Substitutions in a minibinder against the Obg OCT domain

The target is the OCT domain of the GTPase Obg from Mycolicibacterium paratuberculosis.

Target sequence: PVPVDDSGFRVEPDPRQPGAFVVSGARPERWVRQTNFDNDEAVGYLADRLARLGVEEELLRLGARPGCAVTIGDMTFDWEP

Starting binder sequence: MTVLARLNRAYAHFLRQIRGLGPLMSDSEYAGAALTLYQKWRRARRKIEATDDEDEQRRYLRDLVRSARAHMRQVRPDIVASLAARAQ

Computed backbone of the complex, before any changes:
Amino acid sequence: PVPVDDSGFRVEPDPRQPGAFVVSGARPERWVRQTNFDNDEAVGYLADRLARLGVEEELLRLGARPGCAVTIGDMTFDWEP
Amino acid sequence: MTVLARLNRAYAHFLRQIRGLGPLMSDSEYAGAALTLYQKWRRARRKIEATDDEDEQRRYLRDLVRSARAHMRQVRPDIVASLAARAQ
Repeated sequence: PVPVDDSGFRVEPDPRQPGAFVVSGARPERWVRQTNFDNDEAVGYLADRLARLGVEEELLRLGARPGCAVTIGDMTFDWEP
Repeated sequence: MTVLARLNRAYAHFLRQIRGLGPLMSDSEYAGAALTLYQKWRRARRKIEATDDEDEQRRYLRDLVRSARAHMRQVRPDIVASLAARAQ
């Protein structure tokens, strides 16, 4: 059987919006909640951690286009690779 | 001033605008707006760093500024629409 959850993250098309995506997983959701968005270095750190986790690679695999909406938890941003 | 330095100043300028709108946003809306701006800056920085051609570098800077202005226009209408919806 294929493992259901490897404790990382998952990226899925957003059923509410064609071309948009949702990122789920305890780590990316916690990282967003813990980031002080008033601090430029913290925002950069968040972006780097998401990339190192593989979020951007998974978005590319699923056919995401630059500028598409991506939601992590309740935060939505436009993805600009 | 170098093109990269000008890019960083433009980023700081737009980030300040987002922060000024922060009291009108939920935490999640603010986070999204900030992260989007950061990514636009990062993309422009990568393009500028990838070329020695100053004319191309200036074009990438102009592209960032145009894109960031569009982002700010989108952020502002979303806030107005949200406020109108809550007044219902």

All structures and binding effects described here are predicted by computation; none has been measured in a laboratory.

Mutant 1. Problem: Binder S28, in helix 2, lies against target D74 and hydrogen-bonds to its backbone. How does S28R compare with the parent, meaning the best design so far? Solution: It ranks lower, so the starting design remains the parent. R28 still touches D74 but loses the hydrogen bond, and binder R19 loses its salt bridge to target D40. A long side chain probably fits poorly here.

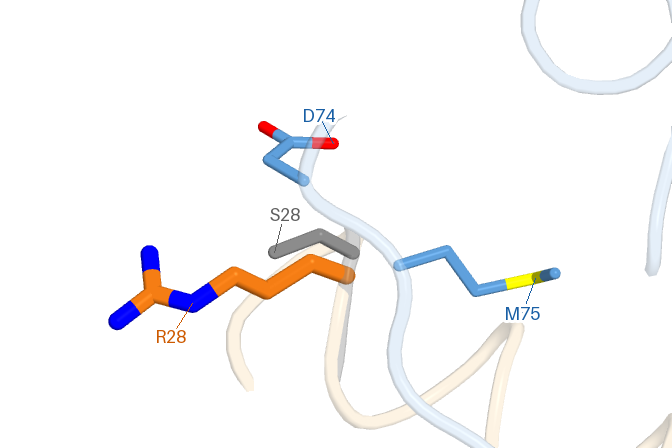
S28R near target D74 and M75, with the old side chain in gray, the new one in orange and target residues in blue. Each close-up shows one of several predicted models, with close polar atoms joined by dashes; the description keeps to bonds found in a majority of the models.

Mutant 2. Problem: In helix 2, binder Y38 rests on target V43, G44 and A47, while binder R42 forms a salt bridge with target E56. What follows from Y38F with R42Y? Solution: Predicted binding is about the same, and the parent stays. F38 keeps the same partners, suggesting that the ring matters more than the hydroxyl. Y42 makes no lasting target contact, so the salt bridge may be dispensable, or its loss offset elsewhere.

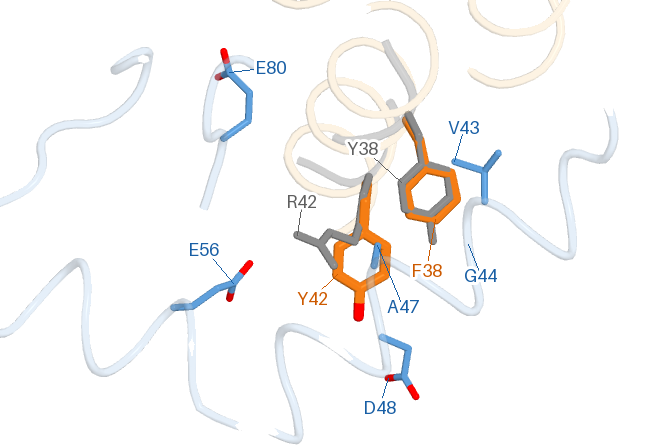
Y38F and R42Y with target V43, G44, A47, D48, E56 and E80.

Mutant 3. Problem: Binder L35 touches target M75 and F77. A turn along helix 2, Q39 touches target F77 and E80, hydrogen-bonding to the E80 backbone. How do L35I and Q39R fare together? Solution: Predicted binding is far weaker, and neither is kept. Yet I35 adds target V43, L46 and A47, and R39 gains a salt bridge to target E56. These gains do not explain the drop, although binder S28 and T36 lose some contact. Either substitution could be responsible.

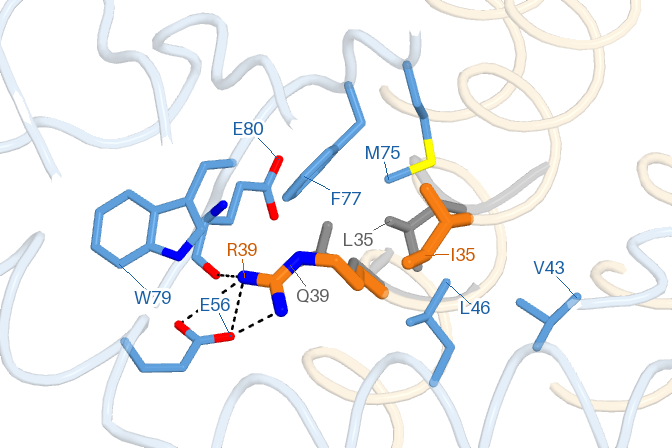
L35I and Q39R among target V43, L46, E56, M75, F77, W79 and E80.

Mutant 4. Problem: In helix 2, binder T36 sits against target D78 and hydrogen-bonds to its backbone, while binder R46 only grazes target P81. What do T36N and R46V do? Solution: The pair ranks far lower and is dropped. N36 retains the hydrogen bond and also meets target F77, whereas V46 has no stable partner. Packing on target F37 and D38 thins, perhaps because the binder shifts, but the two substitutions cannot be judged separately.

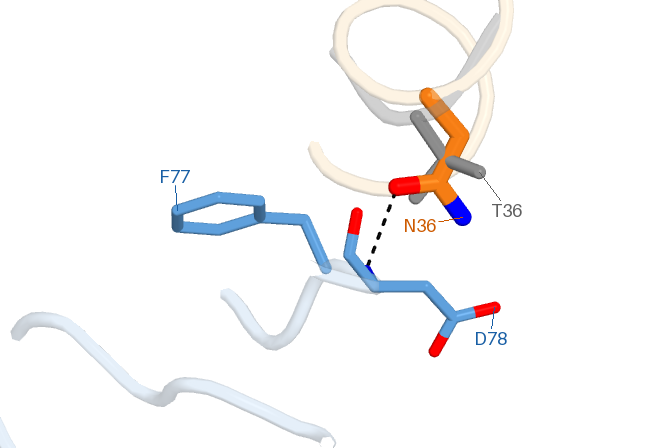
T36N beside target F77 and D78.

Mutant 5. Problem: Binder Q39 reaches target F77 and E80, including the E80 backbone. What happens when Q39N shortens the side chain? Solution: The rank is essentially unchanged, and the parent is retained. N39 touches only E80, without the hydrogen bond, which suggests that glutamine's extra contacts contribute little.

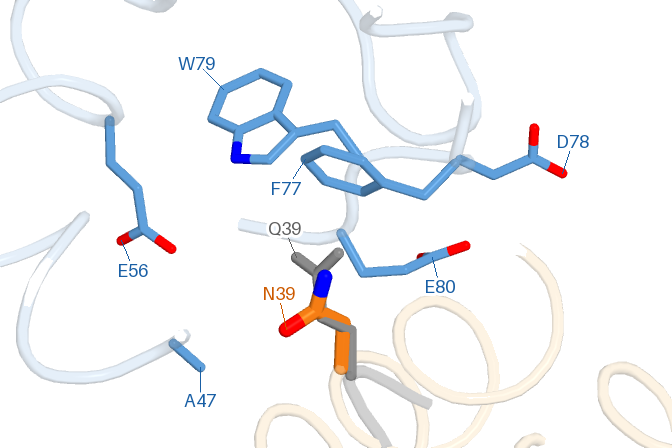
Q39N with target A47, E56, F77, D78, W79 and E80.

Mutant 6. Problem: Binder S28 and T36 hydrogen-bond to the backbone of target D74 and D78, respectively. What is expected of S28M with T36R? Solution: They are expected to reduce affinity greatly and are discarded. The binder cannot be placed reliably on the target, so its new contacts are unknown. Long side chains may obstruct the close approach that these small residues allow.

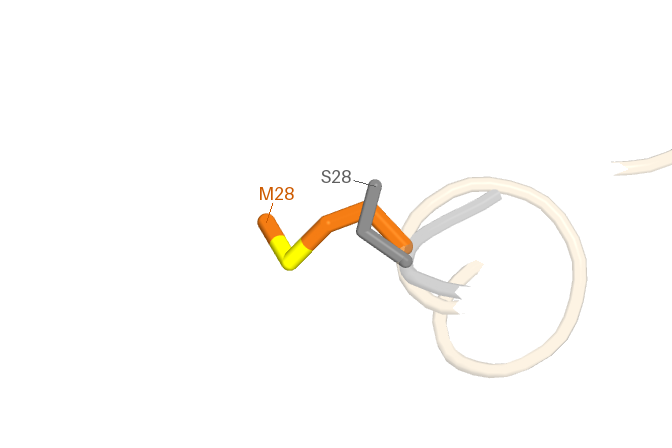
S28M, with the old binder laid onto the new pose and no target residue near enough to draw.

Mutant 7. Problem: Binder R43, in helix 2, makes a salt bridge with target E80. Where does R43S rank? Solution: It ranks higher and becomes the parent. S43 only brushes target E80 and P81, and binder S28 loses its hydrogen bond to target D74. The contacts do not explain the gain, though removing a positive charge near binder K40, R42 and R46 might ease repulsion.

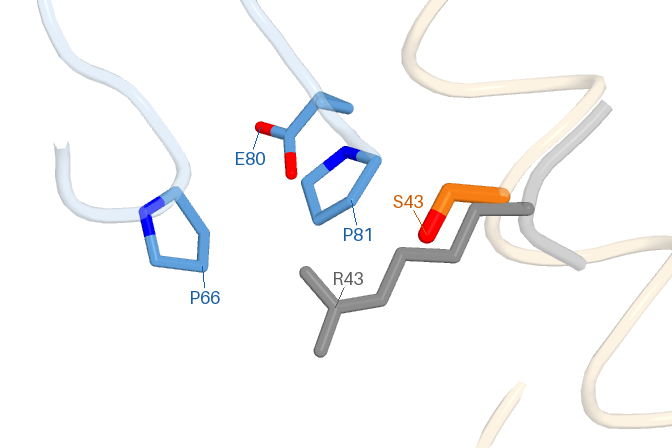
R43S near target P66, E80 and P81.

Mutant 8. Problem: Binder S28 now simply rests against target D74. What is the effect of S28Y? Solution: This substitution is expected to hurt, so serine stays. Y28 adds contact with target M75, but binder Y30 no longer packs against target D38, and binder R42 loses its salt bridge to target E56. As with arginine, extra bulk may disturb how the helix sits.

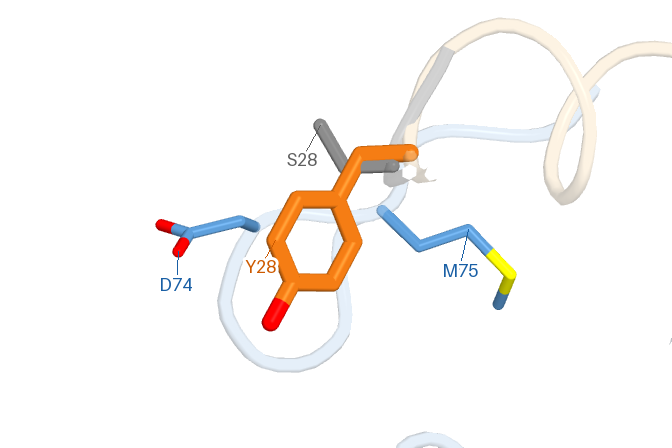
S28Y beside target D74 and M75.

Mutant 9. Problem: Binder T36 still touches target D78 and bonds to its backbone. How does T36Y alone compare? Solution: Predicted binding is much weaker, and threonine is retained. Y36 touches D78 without the hydrogen bond, and binder Q39 moves its backbone bond from target E80 to D78. Threonine's compact shape may matter as well as its hydroxyl, since the mutant containing N36 keeps the bond and also ranks far lower.

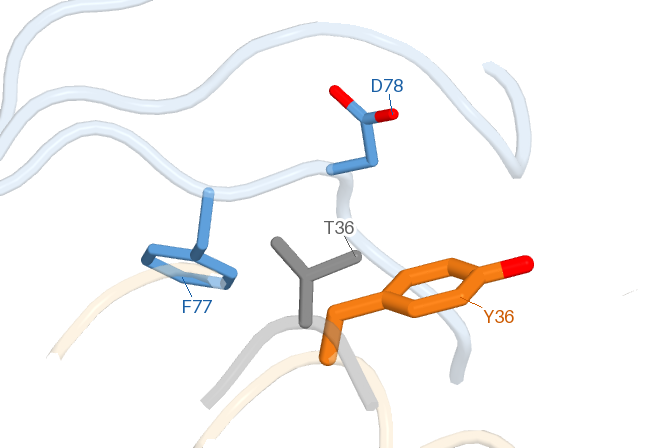
T36Y beside target F77 and D78.

Mutant 10. Problem: Binder A34, in helix 2, touches F37 in a target loop. What does the larger side chain of A34I do? Solution: It is expected to enhance affinity and is carried forward. I34 keeps F37 and reaches target V43, while binder R19 gains a hydrogen bond to the F37 backbone. Isoleucine probably fills hydrophobic space that alanine leaves empty.

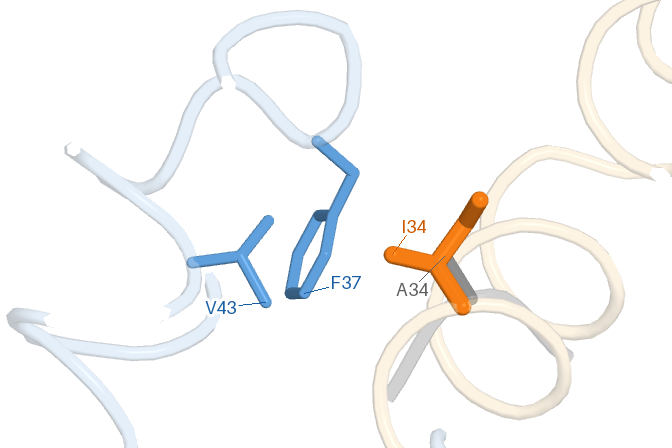
A34I with target F37 and V43.

Mutant 11. Problem: Binder Q39 contacts target F77 and E80, whereas binder L64, in helix 3, has no consistent target contact. How does Q39Y with L64F rank? Solution: The mutant ranks higher, and both substitutions enter the parent. Y39 gives up the E80 backbone bond and lies against target A47, F77 and W79, while F64 stays off the interface. An aromatic ring plausibly suits this nonpolar patch, but a contribution from F64 through the binder's fold cannot be excluded.

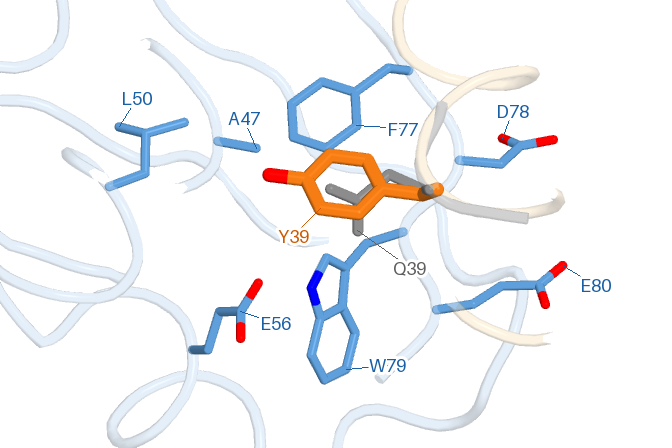
Q39Y among target A47, L50, E56, F77, D78, W79 and E80.

Mutant 12. Problem: Binder R19, in helix 1, hydrogen-bonds to the backbone of target F37 and D38 and forms a salt bridge with target D40. Binder E29, in helix 2, has no regular target partner. What comes of R19K with E29L? Solution: Little change in affinity is predicted, and the pair is not adopted. K19 keeps the D38 and D40 interactions but loses the F37 bond, and L29 does not engage the target. Lysine appears to do most of arginine's job at this acidic site.

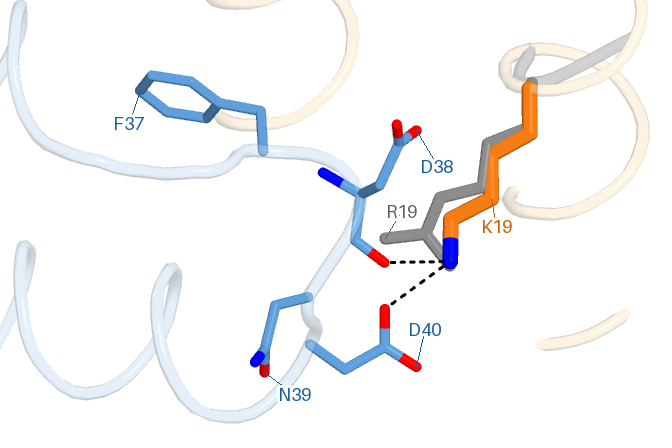
R19K with target F37, D38, N39 and D40.

Mutant 13. Problem: Binder Y39 lies on target A47, F77 and W79, and binder K40 forms a salt bridge with target E80. What do Y39Q and K40N do together? Solution: They are expected to hurt badly, leaving the parent in place. Q39 regains the E80 backbone bond but loses A47 and W79, and N40 hardly reaches E80. Binder R42 also loses its links to target E56 and E80. Lost ring packing and lost charge pairing may both contribute.

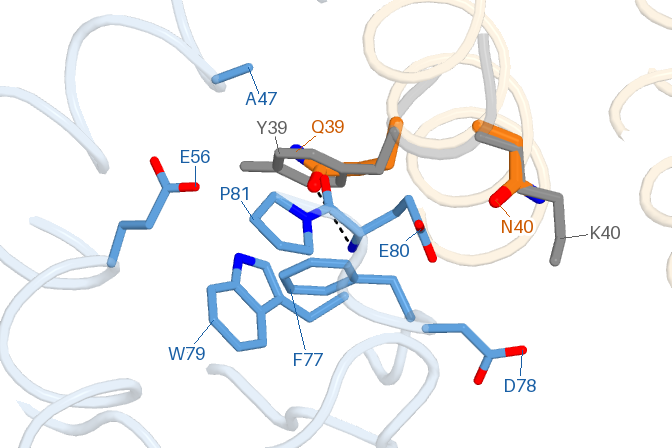
Y39Q and K40N with target A47, E56, F77, D78, W79, E80 and P81.

Mutant 14. Problem: Binder R19 engages target F37, D38 and D40, while binder P77, in helix 3, makes no sustained target contact. How does R19K fare alongside P77R? Solution: Predicted binding is slightly stronger, and both are kept. K19 again holds D38 and D40 without the F37 bond, and R77 finds no target partner. The contacts do not account for the small gain. Replacing proline might benefit the helix, but P77R is not tested alone.

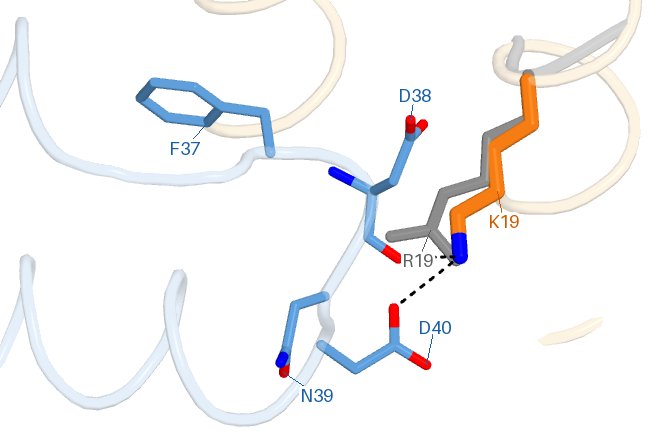
R19K near target F37, D38, N39 and D40.

Mutant 15. Problem: Binder L35 sits against target M75 and F77. What changes with the more flexible side chain of L35M? Solution: The mutant ranks about level with the parent, so leucine stays. M35 additionally reaches target L46 and A47, and binder A31 regains contact with target M75. The site seems to accept either hydrophobic residue, with no clear reward for the wider contact.

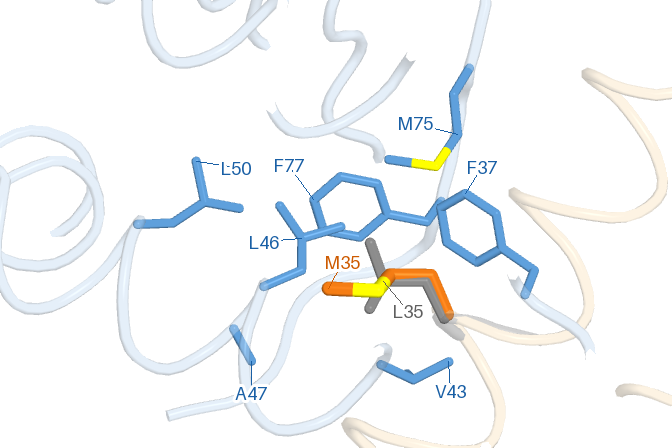
L35M among target F37, V43, L46, A47, L50, M75 and F77.

The best design overall is mutant 14, which carries R19K, A34I, Q39Y, R43S, L64F and P77R. It ranks far higher than the starting design, and its interface is predicted with confidence.

Final binder sequence: MTVLARLNRAYAHFLRQIKGLGPLMSDSEYAGAILTLYYKWRSARRKIEATDDEDEQRRYLRDFVRSARAHMRQVRRDIVASLAARAQ

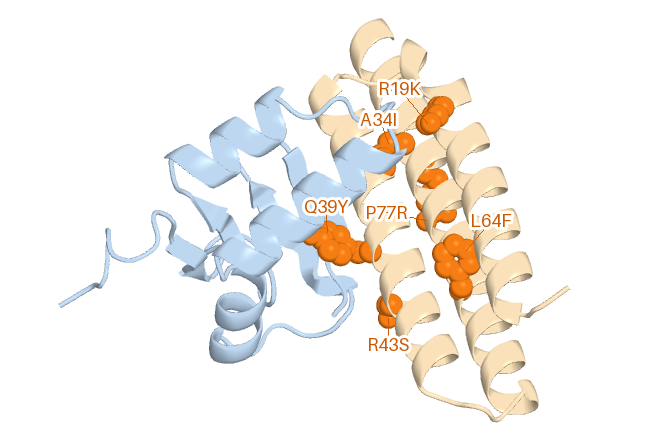
The whole final complex, with the target in pale blue, the binder in pale orange and side chains that differ from the start as orange spheres.

Against this target, the predictions favor a binder whose helix 2 presents a hydrophobic face. That means isoleucine at 34 against target F37 and V43, leucine or methionine at 35 against target M75 and F77, an aromatic ring at 38 over target V43, G44 and A47, and probably tyrosine at 39 against target A47, F77 and W79. Binder Y30 and A31 also cover target F37, though neither is varied.

Around that face, the favored designs place lysine or arginine at 19 beside target D38 and D40, and lysine at 40 beside target E80. Binder R42 pairs with target E56 but may be replaceable, and at binder position 43 serine ranks above arginine despite the lost salt bridge.

The predictions also favor small residues where the binder approaches target D74 and D78: serine at 28 and threonine at 36. They argue against bulky replacements at either position, and against the pairs L35I with Q39R, T36N with R46V, and Y39Q with K40N.